The target, a bacterial Rho termination factor-like N-terminal domain-containing protein: MDYTYADLKKKNVADLREIAKAEGIQGYSQLNKEHLLEKICNELNIDMHVHHEVVGVDKKAIKQKIKDLKKKRDELIAAKNYDELAKVRRQIKRMKNRLRRAMV

The starting binder, a nanobody: EVQLVESGGGVVQPGRSLRLSCAASGFSLSIFAMHWVRQAPGKGLEWIGNIHNNGSTDYNPSLKSLVTISRDDSTNTLYLQMNSLRAEDTAIYYCARGKSVRSSHNLEEFAYWGKGTLVTVSS

Predicted complex (target, then binder):
């Protein structure tokens, strides 16, 4: 039951700041809602492209993102940063699912 | 400062019901998944269930028919309703929260715990 972008978009700024604080985002008290949403979604690996991405989905862009994430994954494995590694592995899974759905 | 304070424990007769409370401060209950955990005398920790940020609940299958988790966002209070209590339900009951807003059933990821409230089910 993780947050979606739609869930976060409905939150007020105070709630978003509380989420940002819990996730370790620096300077969260000085960010406006738009920037808070962006940073939170990046930290939680939440896709902000919900309905606008109907989506003549750019399969090349998704494939490139997967390639970039796998590179980051390999760097995190080498650094033994297992907390960040789990986040990147979730991102890869989500992007692979998105690519699979786009191939209908 | 994140604080969790359980209350409502005590001595109850078998077959009765009891509602425990967990007062939260330093954060909004509706933002995080919240958990109930118990520890019977001489036993390990047993996860009871949780309530997610969106209000949905998951329960330990062995306890599912006996417990209901709810919360009141206006008072920032988490509840555990227990029905048809048995002697084996005697335990210290804790509420707990993870460090992240991400969901987890892994007790090792719970960063904040209350002091617990003792429930004794006895004739």
């Amino acid at each position: 039951m993780d947050y979606t972008y739609a869930d976060l978009k409905k939150k007020n700024v105070a709630d978003l700041r509380e989420i940002a604080k819990a996730e370790g985002i620096q300077g969260y008290s000085q960010l406006n809602k738009e920037h808070l949403l962006e940073k939170i979604c990046n930290e939680l690996n939440i896709d902000m492209h919900v309905h606008h991405e109907v989506v003549g989905v750019d399969k090349k862009a998704i494939k490139q993102k997967i390639k970039d994430l796998k590179k980051k994954r390999d760097e995190l494995i080498a650094a033994k940063n297992y907390d960040e590694l789990a986040k990147v592995r979730r991102q890869i899974k989500r992007m692979k699912n998105r690519l699979r759905r786009a191939m209908v | 400062e994140v604080q969790l304070v359980e209350s409502g424990g005590g001595v109850v007769q078998p077959g009765r019901s009891l509602r425990l409370s967990c007062a939260a401060s330093g954060f909004s209950l509706s933002i995080f998944a919240m958990h109930w955990v118990r520890q019977a005398p001489g036993k390990g920790l047993e996860w009871i269930g949780n309530i997610h940020n969106n209000g949905s609940t998951d329960y330990n299958p062995s306890l599912k028919s006996l417990v209901t988790i709810s919360r009141d966002d206006s008072t920032n209070t988490l509840y555990l309703q227990m029905n048809s209590l048995r002697a084996e339900d005697t335990a210290i009951y804790y509420c707990a929260r993870g460090k992240s807003v991400r969901s987890s059933h892994n007790l090792e990821e719970f960063a904040y715990w209350g002091k617990g409230t003792l429930v004794t089910v006895s004739s």

The site was an acidic surface with hydrophobic patches, formed by the target's N-terminal loop (Met1, Asp2, Tyr3) and helical residues including Asp15, Glu18, Ile19, Ala22, Glu23, Glu43 and Leu44. All three of the nanobody's binding loops (CDRs) reached it. Residues are numbered sequentially along each chain, not by an antibody scheme. Every structure and binding effect described here was computed, and none was measured.

The first mutant, S28T, changed a CDR1 serine that hydrogen-bonded to target Glu18 through both backbone and side chain. It was predicted to boost binding. Threonine kept both bonds, while binder Phe32 lost its contact with Glu18. The contacts did not explain the gain, though a branched side chain may have steadied the loop. This mutant became the parent sequence, the best design so far and the basis for comparison.

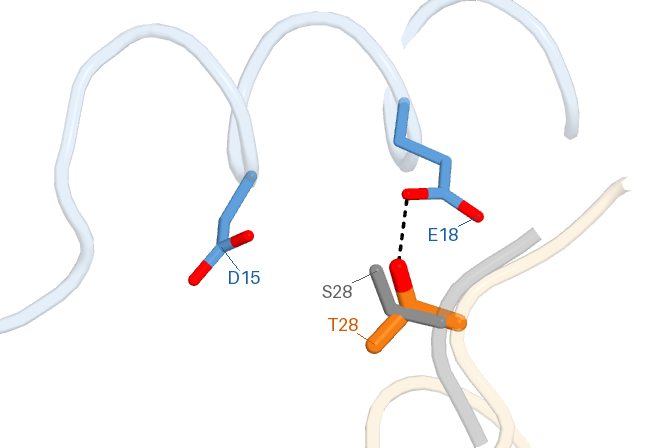
S28T beside target Asp15 and Glu18, with the old side chain in gray, the new one in orange and target residues in blue. Only one of the repeated predictions is pictured each time, with dashes for its possible hydrogen bonds; the text counts only contacts that most of the models share.

F32G removed the CDR1 aromatic ring that rested against target Ala22. Predicted affinity fell sharply, and the complex could not be modelled reliably. Glycine probably left the small alanine uncovered and loosened the loop.

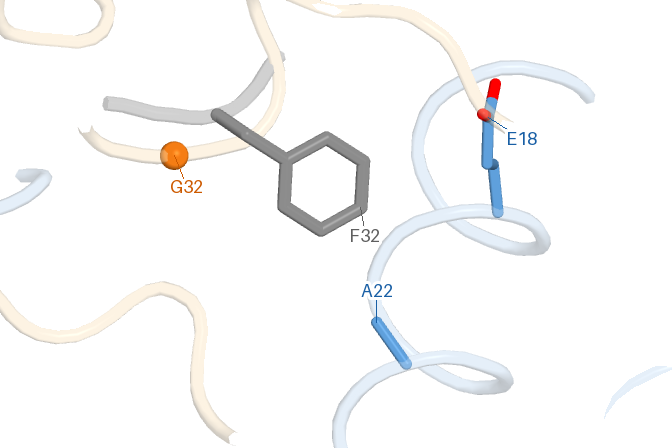
F32G, with target Glu18 and Ala22.

In CDR3, K99T replaced a lysine that only grazed target Ala22. The mutation was predicted to be very harmful. Threonine still grazed Ala22, binder Val101 gained packing against target Glu23, and binder Ser103 lost its side-chain hydrogen bond to target Asp2. Removing a positive charge near an acidic surface may have mattered.

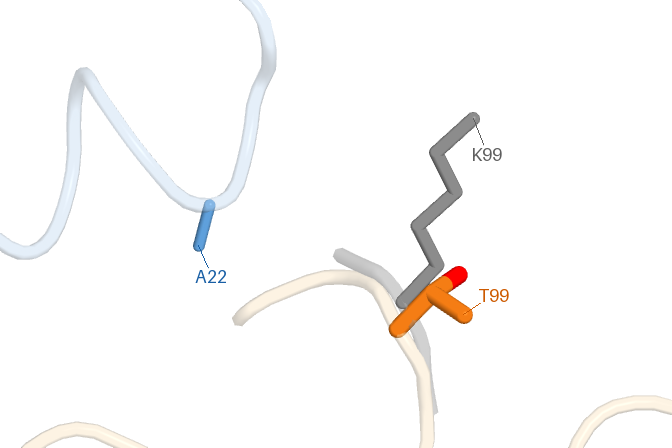
K99T, with target Ala22.

K99M swapped the same lightly contacting lysine for an uncharged side chain of similar length. This mutant was expected to be a much weaker binder. The marginal contact with target Ala22 remained, and binder Val101 again packed against target Glu23, so length alone seemed insufficient.

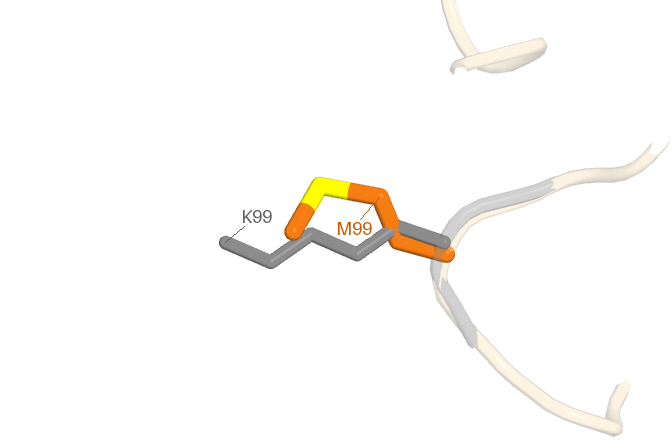
K99M, with the parent binder laid onto the new pose.

K99L put leucine in place of that lysine at the edge of target Ala22. It was predicted to destabilize the complex severely, and no dependable pose emerged. All three replacements removed the charge, suggesting that Lys99 provided long-range attraction or supported the shape of CDR3.

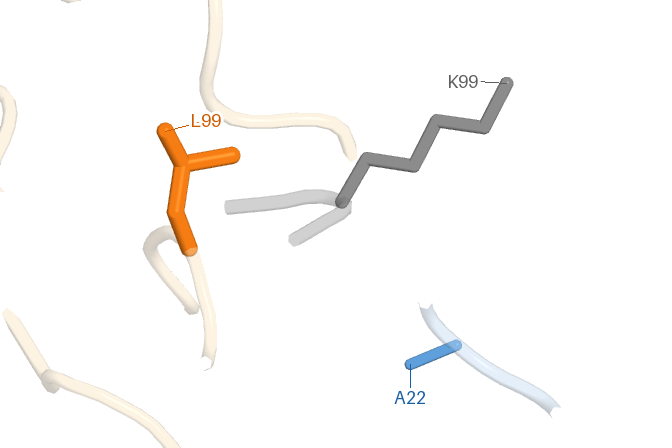
K99L laid onto the parent's pose, with target Ala22.

S103E altered a CDR3 serine whose backbone and hydroxyl both hydrogen-bonded to target Asp2. Predicted affinity dropped steeply. Glutamate kept the backbone bond and bonded to the backbone of target Met1, but it brought its negative charge close to Asp2. Repulsion was the likely cost.

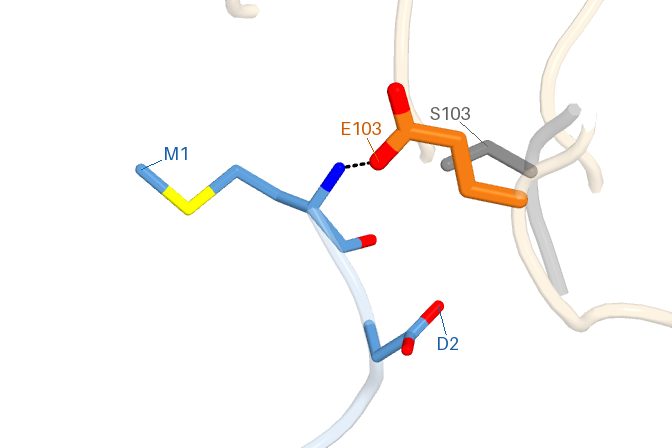
S103E, with target Met1 and Asp2 and the parent binder laid onto the new pose.

Binder Arg102 lay against target Leu44 and hydrogen-bonded to its backbone. The mutation R102W was predicted to diminish binding greatly. The pose was too uncertain to assign new contacts, but a rigid, neutral ring probably could not replace arginine's reach, charge and hydrogen bonding.

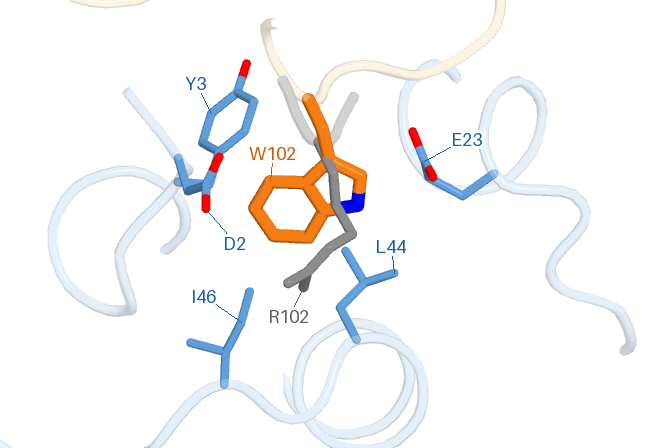
R102W, with target Asp2, Tyr3, Glu23, Leu44 and Ile46.

S30A took the hydroxyl from a CDR1 serine that brushed target Tyr3. It was predicted to be harmless, without improving on the parent sequence. Alanine made the same faint contact, suggesting that the hydroxyl contributed little.

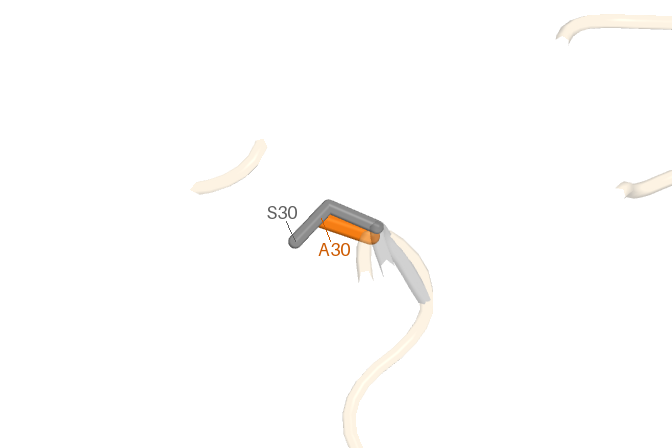
Close-up of S30A.

E108D shortened a CDR3 glutamate that had no consistent contact with the target. Predicted affinity was essentially unchanged, and the mutation was not kept. Aspartate preserved the charge and likewise stayed out of the interface.

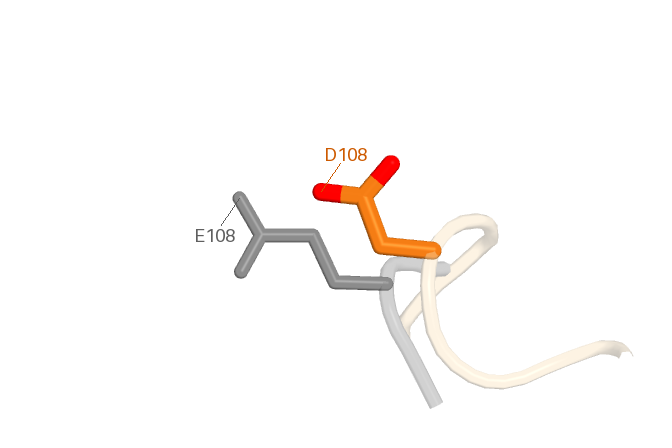
Close-up of E108D.

F32M exchanged the binder's ring over target Ala22 for a flexible hydrophobic chain. A far weaker binder was expected. Methionine still packed against Ala22, so the contact alone did not account for the result. Together with F32G, this suggested a need for the ring's shape and rigidity.

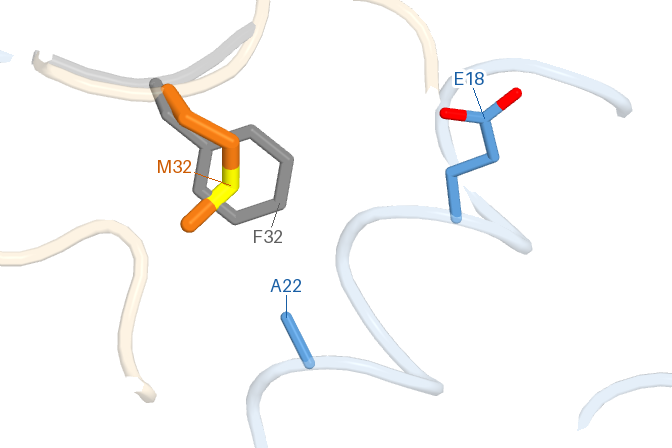
F32M, with target Glu18 and Ala22.

S30L enlarged the binder serine that skimmed target Tyr3. It was predicted to be strongly harmful, and leucine made no lasting contact with the target. Since alanine had been tolerated, the added bulk may have disturbed the conformation of CDR1.

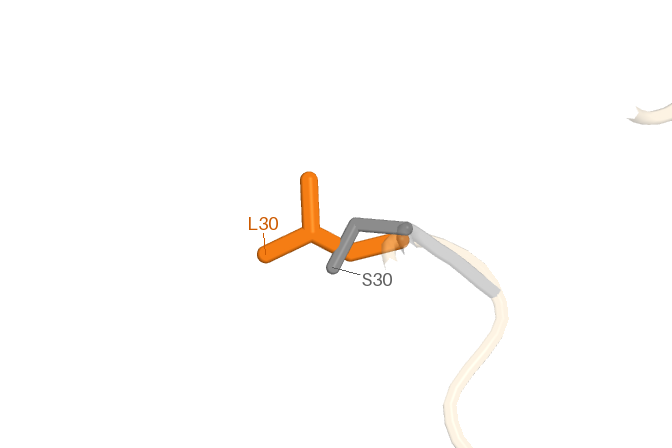
Close-up of S30L.

In CDR2, N53D changed an asparagine that hydrogen-bonded to the backbone of target Met1 and leaned on Tyr3. Predicted affinity fell a long way, leaving no trustworthy pose. Aspartate has nearly the same shape but lacks the amide's hydrogen-bond donor, and its charge was probably unwelcome on this acidic surface.

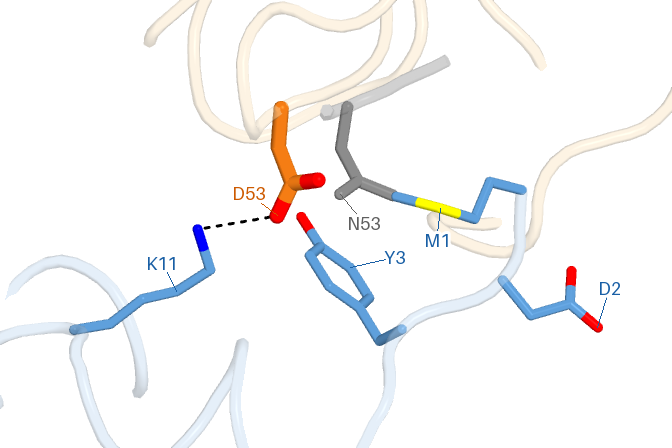
N53D, with target Met1, Asp2, Tyr3 and Lys11.

I31L moved the branch point of a CDR1 residue that packed against target Asp15, Glu18 and Ile19 and bonded through its backbone to Tyr3. The mutation was predicted to stabilize the complex. Leucine retained those contacts and also reached target Lys11, probably filling the space more fully. The parent sequence now carried S28T+I31L.

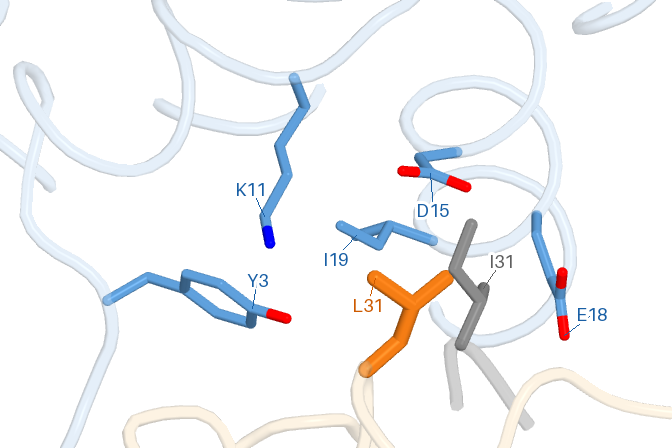
I31L, with target Tyr3, Lys11, Asp15, Glu18 and Ile19.

T28K replaced the binder threonine that hydrogen-bonded to target Glu18. Predicted binding stayed about level. Lysine kept the backbone bond and gave up the side-chain one, instead packing against target Asp15 and forming a salt bridge with it. Binder Phe32 also regained contact with Glu18. These exchanges apparently balanced, and Thr28 stayed.

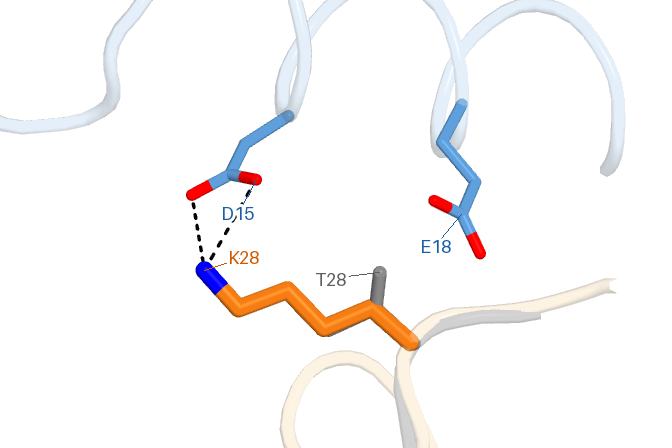
T28K, with target Asp15 and Glu18.

N53H put a ring in place of the binder asparagine that touched target Met1 and Tyr3. Predicted affinity rose. Histidine lost the hydrogen bond to Met1 but packed against both Tyr3 and Asp7 of the target. Its ring plausibly offered more surface without the negative charge of aspartate. The parent sequence became S28T+I31L+N53H.

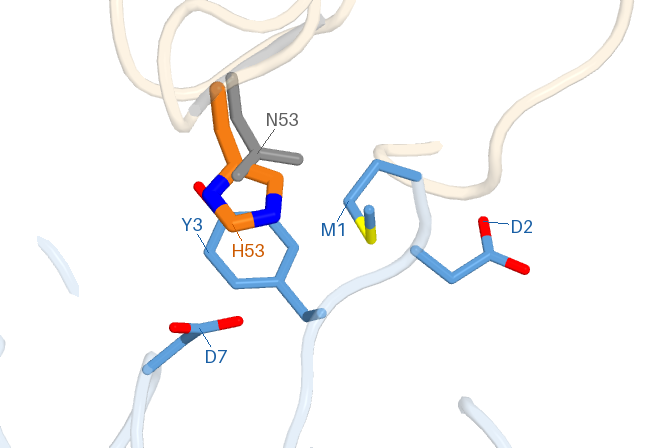
N53H, with target Met1, Asp2, Tyr3 and Asp7.

S103Y changed the binder serine that by now hydrogen-bonded to the backbone of target Met1 as well as to Asp2. The predicted effect was neutral. Tyrosine kept the backbone bond to Asp2 and lay against Met1, which may have offset the lost hydrogen bonds. It was not carried forward, but it suggested that glutamate's problem had been charge more than size.

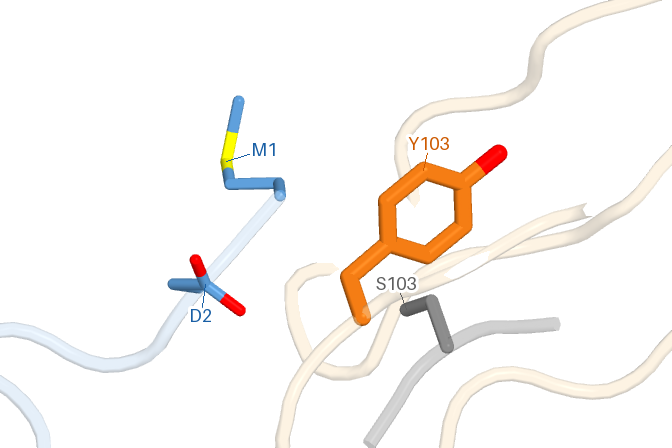
S103Y, with target Met1 and Asp2.

F27W enlarged a CDR1 ring that scarcely reached target Glu18. The mutant was expected to bind about as well as the parent sequence, which was retained. Tryptophan remained just as peripheral, so its extra surface apparently went unused.

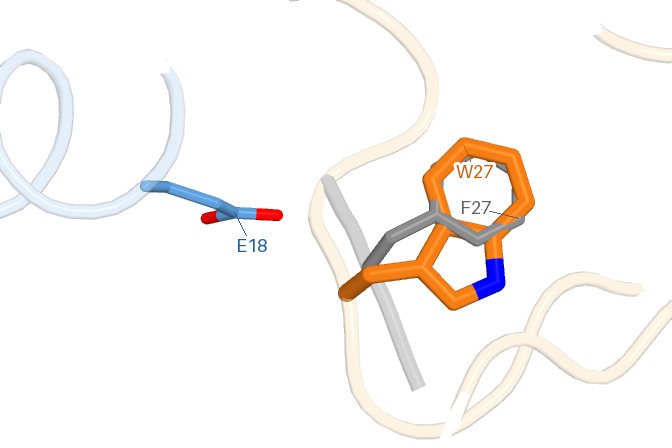
F27W, with target Glu18.

S56F replaced a CDR2 serine in glancing contact with target Met1. Predicted affinity hardly moved, and serine stayed. Phenylalanine did pack against Met1, but covering a possibly mobile chain end may have been worth little.

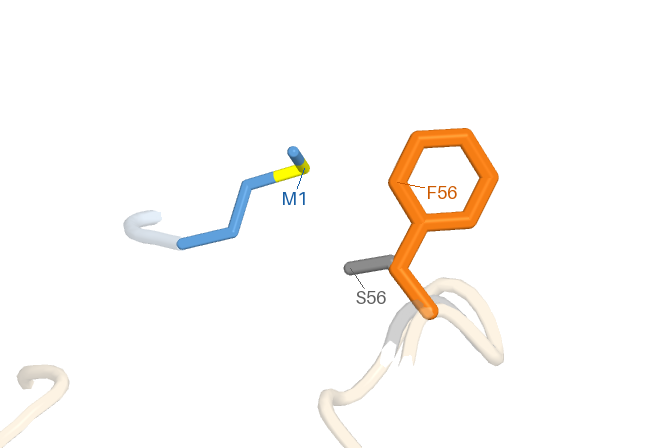
S56F, with target Met1.

F27R substituted a positive side chain for the binder ring on the fringe of target Glu18. It was predicted to diminish binding. Arginine only brushed target Ala14, and neighbouring binder Thr28 lost both hydrogen bonds to Glu18. Given the tolerance for tryptophan, an aromatic residue here probably helped to position CDR1.

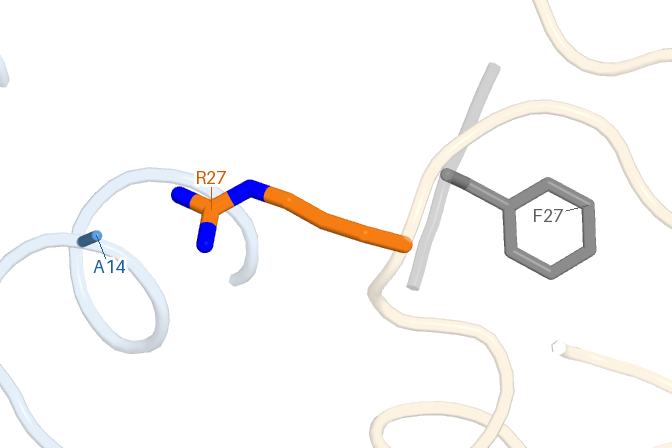
F27R, with target Ala14 and the parent binder laid onto the new pose.

The best design overall was S28T+I31L+N53H. It had a confidently modelled interface and was expected to be a much stronger binder than the starting nanobody.

Its sequence: EVQLVESGGGVVQPGRSLRLSCAASGFTLSLFAMHWVRQAPGKGLEWIGNIHHNGSTDYNPSLKSLVTISRDDSTNTLYLQMNSLRAEDTAIYYCARGKSVRSSHNLEEFAYWGKGTLVTVSS

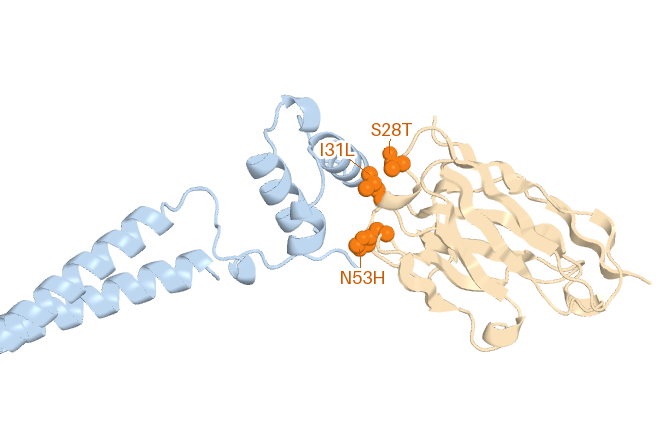
The whole final complex, with the target in pale blue, the binder in pale orange and the side chains changed by S28T+I31L+N53H as orange spheres.

The predictions favored a binder that combined well-fitted packing with hydrogen bonds to the target's acidic side chains. In CDR1, that meant threonine or lysine at 28 facing target Glu18 or Asp15, leucine at 31 against target Lys11, Asp15, Glu18 and Ile19, and phenylalanine at 32 over target Ala22. In CDR2, they favored histidine at 53 against target Tyr3 and Asp7. In CDR3, they favored keeping the positive Lys99 and Arg102, with an uncharged residue such as serine or tyrosine at 103 beside target Asp2. Binder His52, Ser100 and Val101 completed the interface against target Met1, Tyr3, Ile19, Glu23 and Leu44, though they were never varied.

The predictions argued against negative charge at binder positions 53 and 103, a bulky residue such as leucine at 30, and loss of the aromatic rings at 27 and 32. They also favored caution at positions 27, 30 and 99, where residues that hardly touched the target still shaped predicted binding.